Designing a minibinder against a SUKH-1 family protein

The target was an SMI1 / KNR4 family (SUKH-1) protein from Bacteroidota.

Target sequence: MVADKLKMQLLEYNIPQQDIDALDRFLPRDGFQFLSEEEFDGMMVFISQYEDDFGHIIPLLTDDNSNFICINGGPENHGYICYLSHDEINLNPLFKSARHLIDAVNSHQEAWDITELPPSVFDFTDLPF

Starting binder: MRLTPEQRRELKREFFFAMYQQVASGVVTVNGKEYSIKGETARQAWALFDRLFEELVKENYDQ

Folding the sequences together gives this model.
Amino acid sequence: MVADKLKMQLLEYNIPQQDIDALDRFLPRDGFQFLSEEEFDGMMVFISQYEDDFGHIIPLLTDDNSNFICINGGPENHGYICYLSHDEINLNPLFKSARHLIDAVNSHQEAWDITELPPSVFDFTDLPF
Amino acid sequence: MRLTPEQRRELKREFFFAMYQQVASGVVTVNGKEYSIKGETARQAWALFDRLFEELVKENYDQ
């Protein structure tokens, strides 16, 4: 279930309703958890302070290593999914939509985080991991 | 004492949450010591936070 604050951010950036609905129906699990309200607030502050590095990404999910699955709200790659990792800031897109992300994650319950998904599920080939 | 992998992940989440709450001021405080992030890139700030977390774990939990 998408928290109100995340939902408002997604609406503000004109993320398609179908993508918001897919996130709203998603059942979180280890490696793919929604951020708590405190985590979301903190990450939005961090992202906004470093806009030159992050642009206008919105954090959706977090894993067990405090990395983040984000959706791009900016005009370039709008609505695409990227992975924000402590190892390297590389925002190359992974999926063309939150719907594609959710379908891939749901289809691979064995994956402990996004890096364990088979390469064939991604919409792009130049992956950051 | 040593942390389990699960305890370490939770501690890291809490630590980074605390760092993010301080970013707007340009200074973060860990164990009473201040560290400036003024003028740093996101990568530099995150690298500092990762280093400080590892030092915290080493000093208080791992050996």
């Amino acid at each position: 279930m998408v928290a109100d604050k995340l939902k408002m951010q997604l609406l503000e950036y004109n993320i398609p309703q179908q993508d918001i609905d897919a996130l709203d129906r998603f059942l979180p699990r280890d490696g793919f958890q929604f951020l708590s309200e405190e985590e979301f607030d903190g990450m939005m502050v961090f992202i906004s302070q470093y806009e030159d590095d992050f642009g206008h990404i919105i954090p959706l999910l977090t894993d067990d290593n405090s990395n983040f699955i984000c959706i791009n709200g900016g005009p370039e790659n709008h609505g695409y999914i990227c992975y924000l990792s402590h190892d390297e800031i590389n925002l190359n897109p992974l999926f063309k939509s939150a719907r594609h992300l959710i379908d891939a994650v749901n289809s691979h319950q064995e994956a402990w985080d996004i890096t364990e998904l088979p390469p064939s599920v991604f919409d792009f080939t130049d992956l950051p991991f | 004492m040593r942390l389990t992998p699960e305890q370490r992940r939770e501690l890291k989440r809490e630590f980074f949450f605390a760092m993010y709450q301080q970013v707007a001021s340009g200074v973060v405080t860990v164990n009473g010591k201040e560290y400036s992030i003024k003028g740093e890139t996101a990568r530099q700030a995150w690298a500092l936070f990762d280093r400080l977390f590892e030092e915290l774990v080493k000093e208080n939990y791992d050996q």

All structures, and all verdicts on whether a change helped, hurt or preserved binding, were computed rather than measured.

The first variant changed Phe16 to Leu in the binder's first helix, where the phenylalanine had rested against the target's His86. Relative to the starting design, the substitution made the predicted interaction stronger. Leu16 kept the His86 contact and the binder's Phe17 picked up the target's Glu39, although binder Arg9 lost its salt bridge to target Asp64. A smaller side chain may have let the helix settle more comfortably. This variant became the reference, the best design so far and the base for further substitutions.

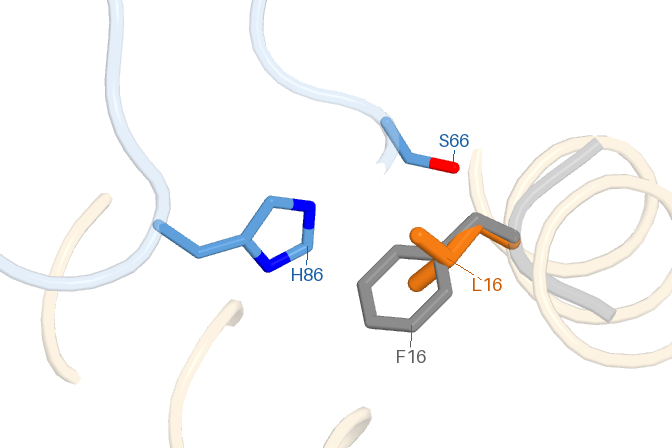
Phe16 to Leu, with the old side chain in gray, the new one in orange, and the target's Ser66 and His86 in blue. In every panel, a dashed line is a polar contact in that particular model; some don't hold up in repeat predictions, and the text doesn't count them.

Next came Asp50 to His in the second helix, where the aspartate had formed a hydrogen bond with the target's His86. In the prediction, this seemed highly unfavorable to binding. The binder could not be placed on the target with confidence, so there were no new contacts to read. A plausible reason is that a bulky, largely neutral ring could not stand in for a short, acidic hydrogen bond acceptor.

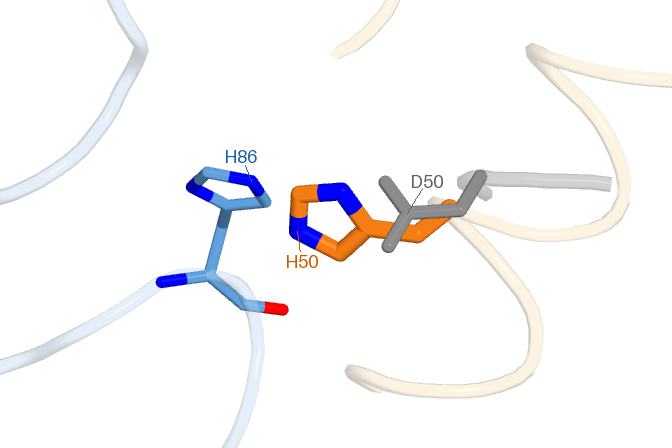
Asp50 to His, beside the target's His86.

One variant combined Leu16 to Thr with Trp46 to Phe. Leu16 had touched the target's His86, while Trp46, in the second helix, had lain across the target's Phe46, Leu84, Ser85 and His86. With both substitutions, the modelled complex seemed far more loosely bound. No reliable arrangement emerged. Each change removed nonpolar surface, which may have mattered, but their effects could not be separated.

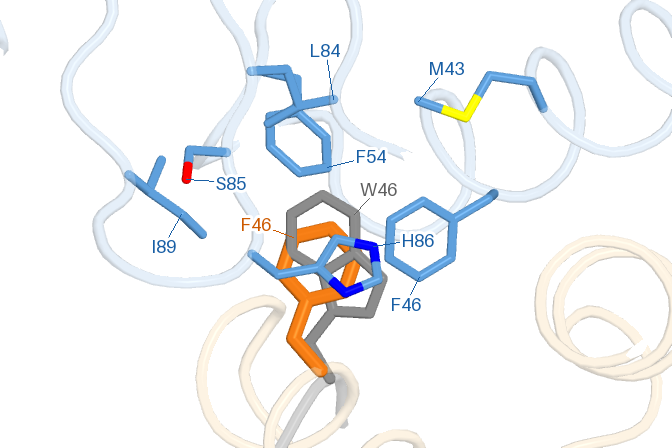
Trp46 to Phe, among target residues including Phe46, Leu84, Ser85 and His86.

Another pair was Phe17 to Pro in the first helix and Ile37 to Tyr in a loop. Phe17 had leaned on the target's Glu38 and Glu39, and Ile37 had only grazed its Tyr50. With these in place, the binder was predicted to underperform the reference. Its position on the target was uncertain. Proline may have distorted the helix at this spot, though the larger loop residue could also have been responsible.

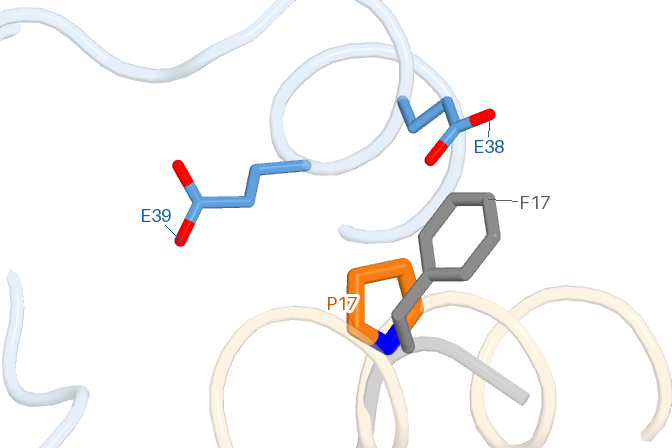
Phe17 to Pro, near the target's Glu38 and Glu39.

Tyr20 to Leu replaced a ring in the first helix that had covered the target's Gly42, Met43 and Phe46. When it went into the binder, predicted affinity fell. Leucine reached the same residues, while the binder's Trp46 traded its packing against target Leu84 and Ser85 for contact with Phe68 and a hydrogen bond to the Ser85 backbone. A flat ring probably suited the shallow surface over a glycine better than a branched side chain did.

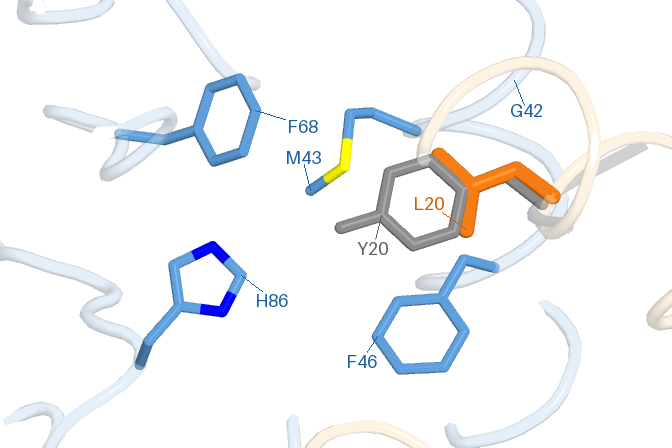
Tyr20 to Leu, facing the target's Gly42, Met43 and Phe46.

Arg9 to Lys and Arg43 to Lys were made together, one in each helix. Arg9 had pressed against the target's Asp64, and Arg43 had just brushed its Ile89. Relative to the reference, the pair made the computed interaction stronger. Lys9 only skimmed the target's Asp64 and Asn65, and Lys43 stayed at the fringe of Ile89, so the contacts did not explain the gain. Neither lysine could be credited alone, and both joined Leu16 in the new reference.

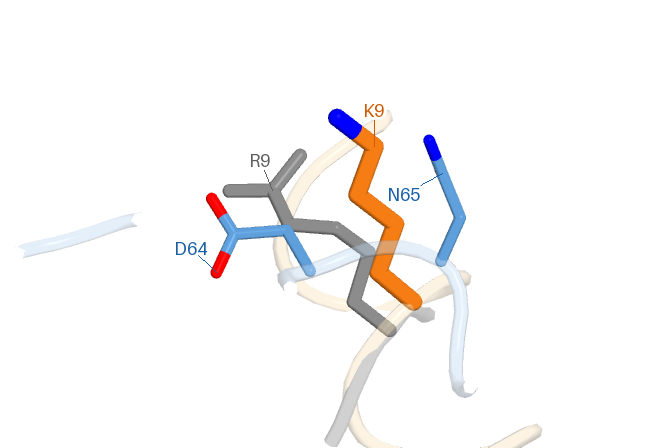
Arg9 to Lys, near the target's Asp64 and Asn65.

The next variant paired Val23 to Phe with Trp46 to Met. Val23, in the first helix, had nestled against the target's Val45, Phe46 and Gln49, while Trp46 had spanned the target's Met43, Phe46, Leu84, Ser85 and His86. According to the modelling, the combination seemed very unfavorable to binding. It yielded no trustworthy structure of the complex. Crowding at position 23, loss of the broad ring at position 46, or both could have been the cause.

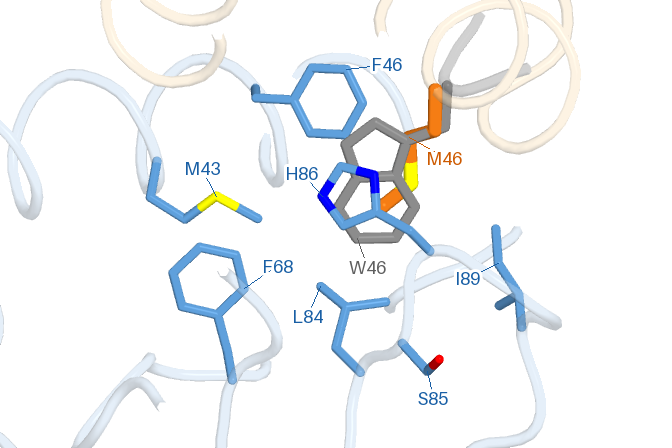
Trp46 to Met, among target residues including Met43, Phe46, Leu84 and His86.

Asp50 to Glu kept the negative charge but lengthened the side chain that had hydrogen bonded to the target's His86. With it, the predicted complex seemed much more loosely bound. Glu50 scarcely reached His86, and new hydrogen bonds to that histidine from the binder's Tyr20 and Trp46 did not compensate. Together with the histidine variant, this suggested that the site needed the particular reach and geometry of aspartate, and that charge alone was not enough.

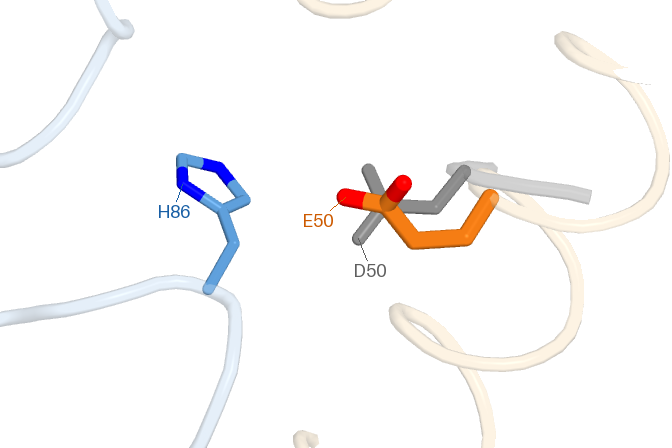
Asp50 to Glu, beside the target's His86.

Tyr20 to Leu then returned, this time in the reference carrying both lysines, where the tyrosine still lay over the target's Gly42, Met43 and Phe46. With leucine in place, the binder was predicted to fall far short of the reference. Leu20 again kept the same partners, and the binder's Trp46 again lost its packing against target Ser85. In both backgrounds, touching the same residues was apparently no substitute for the tyrosine's shape and area.

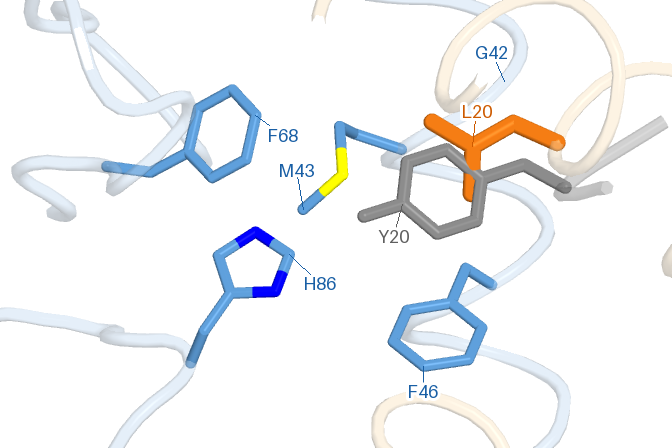
Tyr20 to Leu, with the target's Gly42, Met43, Phe46, Phe68 and His86.

Ala24 to Gly removed a methyl group from the first helix, at a position in faint contact with the target's Gln49. Once it was introduced, computed affinity dropped. Gly24 lay at the edge of the target's Val45 and Gln49, and the binder's Trp46 even gained contact with target Phe54 and a hydrogen bond to His86. The cost more likely came from glycine's flexibility, which tends to destabilize helices.

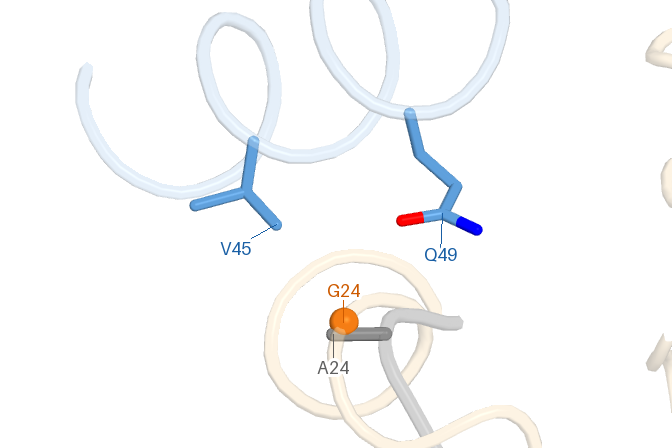
Ala24 to Gly, near the target's Val45 and Gln49.

Arg13 to Tyr, also in the first helix, replaced a residue that had formed a salt bridge with the target's Glu39. Relative to the reference, it made the modelled interaction far weaker. Tyr13 hydrogen bonded to Glu39 and lay against the target's Glu39, Asp64 and Ser66, while binder Trp46 slipped off target Ser85. In such an acidic neighborhood, a positive charge was probably worth more than the added packing.

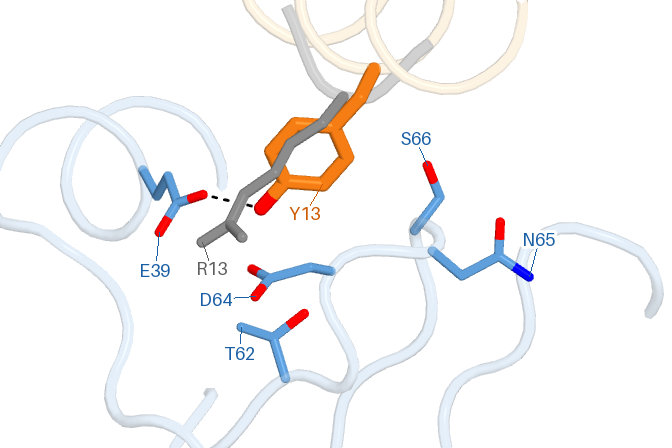
Arg13 to Tyr, with target residues including Glu39, Asp64 and Ser66.

Glu40 to Tyr, in the binder's loop, came together with Lys43 to Met. The old residues had made only glancing contact with the target's Tyr50 and Ile89, respectively. The calculations suggested that this pair was strongly unfavorable to binding. Tyr40 remained marginal, the new methionine settled against the target's Glu88 and Ile89, and binder Trp46 gained target Phe54. These contacts did not account for the loss, which could not be assigned to either substitution.

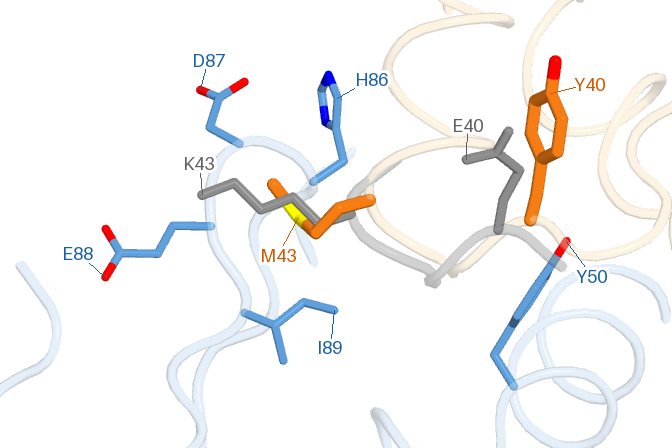
Lys43 to Met and Glu40 to Tyr, with target residues including Tyr50, Glu88 and Ile89.

Val23 to Leu enlarged the side chain that had sat against the target's Val45, Phe46 and Gln49. With this substitution, the computed complex seemed more loosely bound. Leu23 kept Val45 and Phe46 but lost Gln49. Elsewhere, binder Lys9 gained a salt bridge to target Asp64, and binder Trp46 reached target Phe68. The site appeared to prefer compact valine, a reading consistent with the earlier variant containing Phe23.

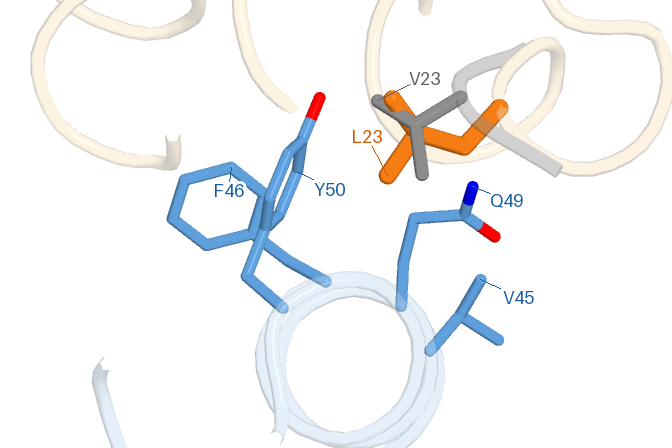
Val23 to Leu, facing the target's Val45, Phe46, Gln49 and Tyr50.

Ala45 to Ile altered a residue in the second helix that had rested on the target's Tyr50. With isoleucine in place, the binder was predicted to trail the reference by a wide margin. Ile45 touched the target's Phe46 as well as Tyr50, but the hydrogen bond between binder Asp50 and target His86 disappeared. The extra bulk may have wedged the helix out of position.

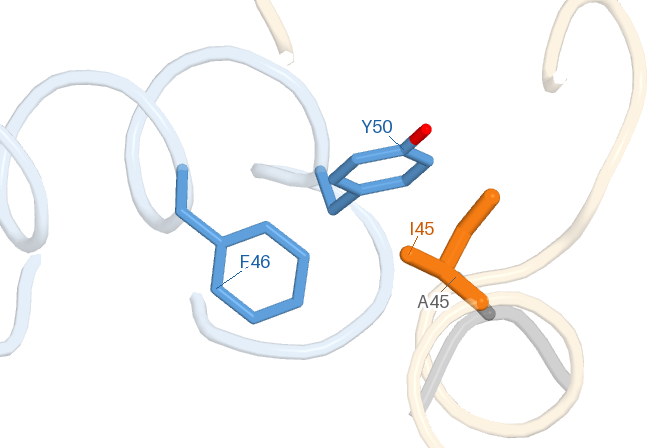
Ala45 to Ile, against the target's Phe46 and Tyr50.

Glu40 to Asp shortened the loop residue that had lightly brushed the target's Tyr50. When it was put into the binder, predicted affinity held about level. Asp40 made the same slight contact, as might be expected of a conservative swap at the rim of an interface. The reference kept Glu40.

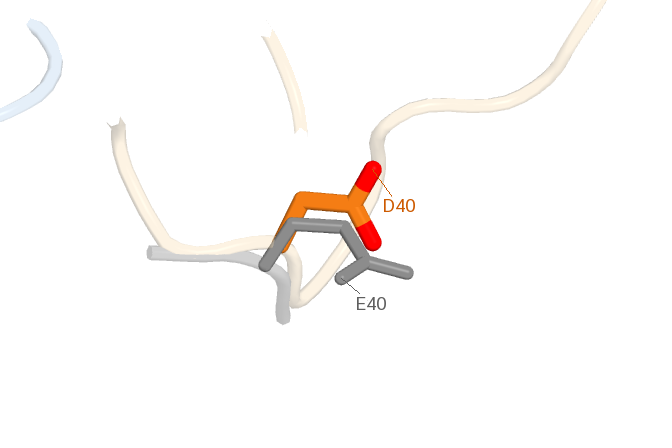
Glu40 to Asp, with no target residue close enough to be drawn.

Gln21 to Pro changed a position in the first helix that had made no consistent contact with the target. Relative to the reference, it made the predicted interaction far stronger. Pro21 sat against the target's Gly42, and other contacts appeared: binder Phe17 with target Leu35, binder Val23 with target Tyr50, and binder Phe49 with target Phe46. Proline usually disrupts helices, but here its compact ring, perhaps with a small bend in the backbone, may have brought the surfaces closer. This variant became the reference.

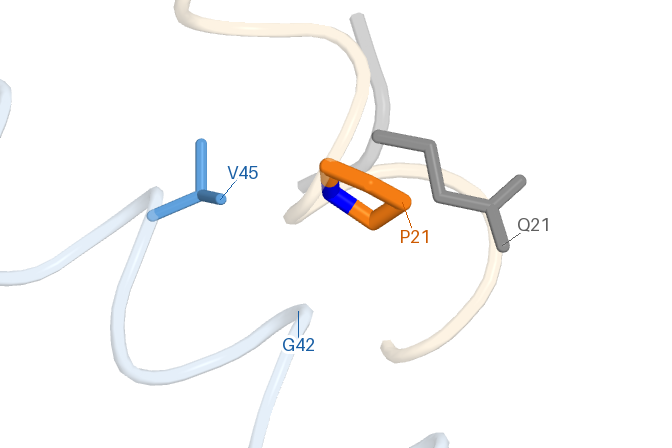
Gln21 to Pro, near the target's Gly42 and Val45.

Phe17 to Asn was paired with Gln63 to Asn. In this reference, Phe17 had contacted the target's Leu35, Glu39 and Phe68, while Gln63, at the binder's C-terminus, had no lasting partner. In the prediction, the pair seemed inconsequential for binding. Asn17 kept only Glu39 and Asn63 stayed free, while binder Trp46 gained target Phe68 and binder Phe49 lost target Phe46. The ring at position 17 thus looked dispensable in this setting, although neither substitution was carried forward.

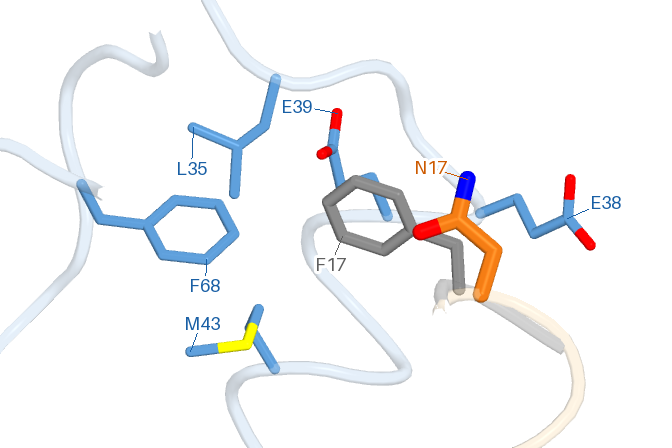
Phe17 to Asn, with target residues including Leu35, Glu39 and Phe68.

The best design overall carried Phe16 to Leu, Arg9 to Lys, Arg43 to Lys and Gln21 to Pro. It was predicted to bind far better than the starting design, and its interface was modelled with confidence.

Final binder: MRLTPEQRKELKREFLFAMYPQVASGVVTVNGKEYSIKGETAKQAWALFDRLFEELVKENYDQ

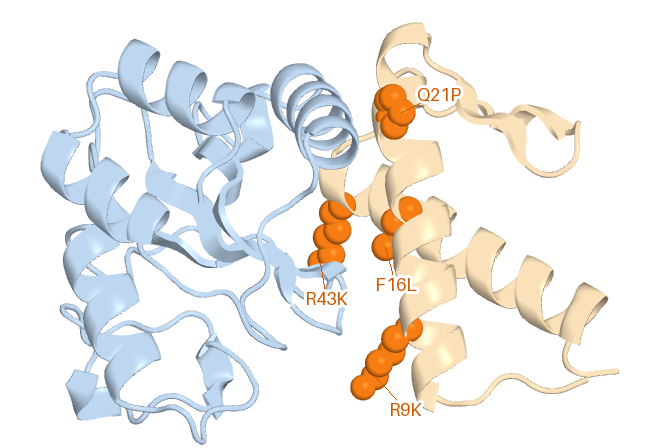
The whole final complex, with the target in pale blue, the binder in pale orange, and the side chains that differ from the start as orange spheres.

The predictions favored a binder that covered the nonpolar surface around the target's Phe46 with closely fitted side chains. In the first helix, that meant an aromatic Tyr20 and a compact Pro21 over the target's Gly42, a small, branched Val23, and leucine in preference to phenylalanine at position 16. In the second helix, small Ala42 and Ala45 lay against the target's Tyr50, with Ala42 also making a backbone hydrogen bond to target Asp53. The binder's broad Trp46 stretched from the target's Phe46 and Phe54 to His86, although it was only ever replaced alongside another substitution.

The predictions also favored two polar anchors: a positive Arg13 for the target's Glu39, and a short, acidic Asp50 for its His86. Lysines at binder positions 9 and 43 helped as a pair, while Asn17 and Asp40 were tolerated. The changes to avoid, by these calculations, were added bulk at positions 23 and 45, leucine at 20, glycine at 24, and replacement of either anchor. Several variants gained contacts yet lost predicted affinity, so fit and charge appeared to matter more than simply touching more of the target.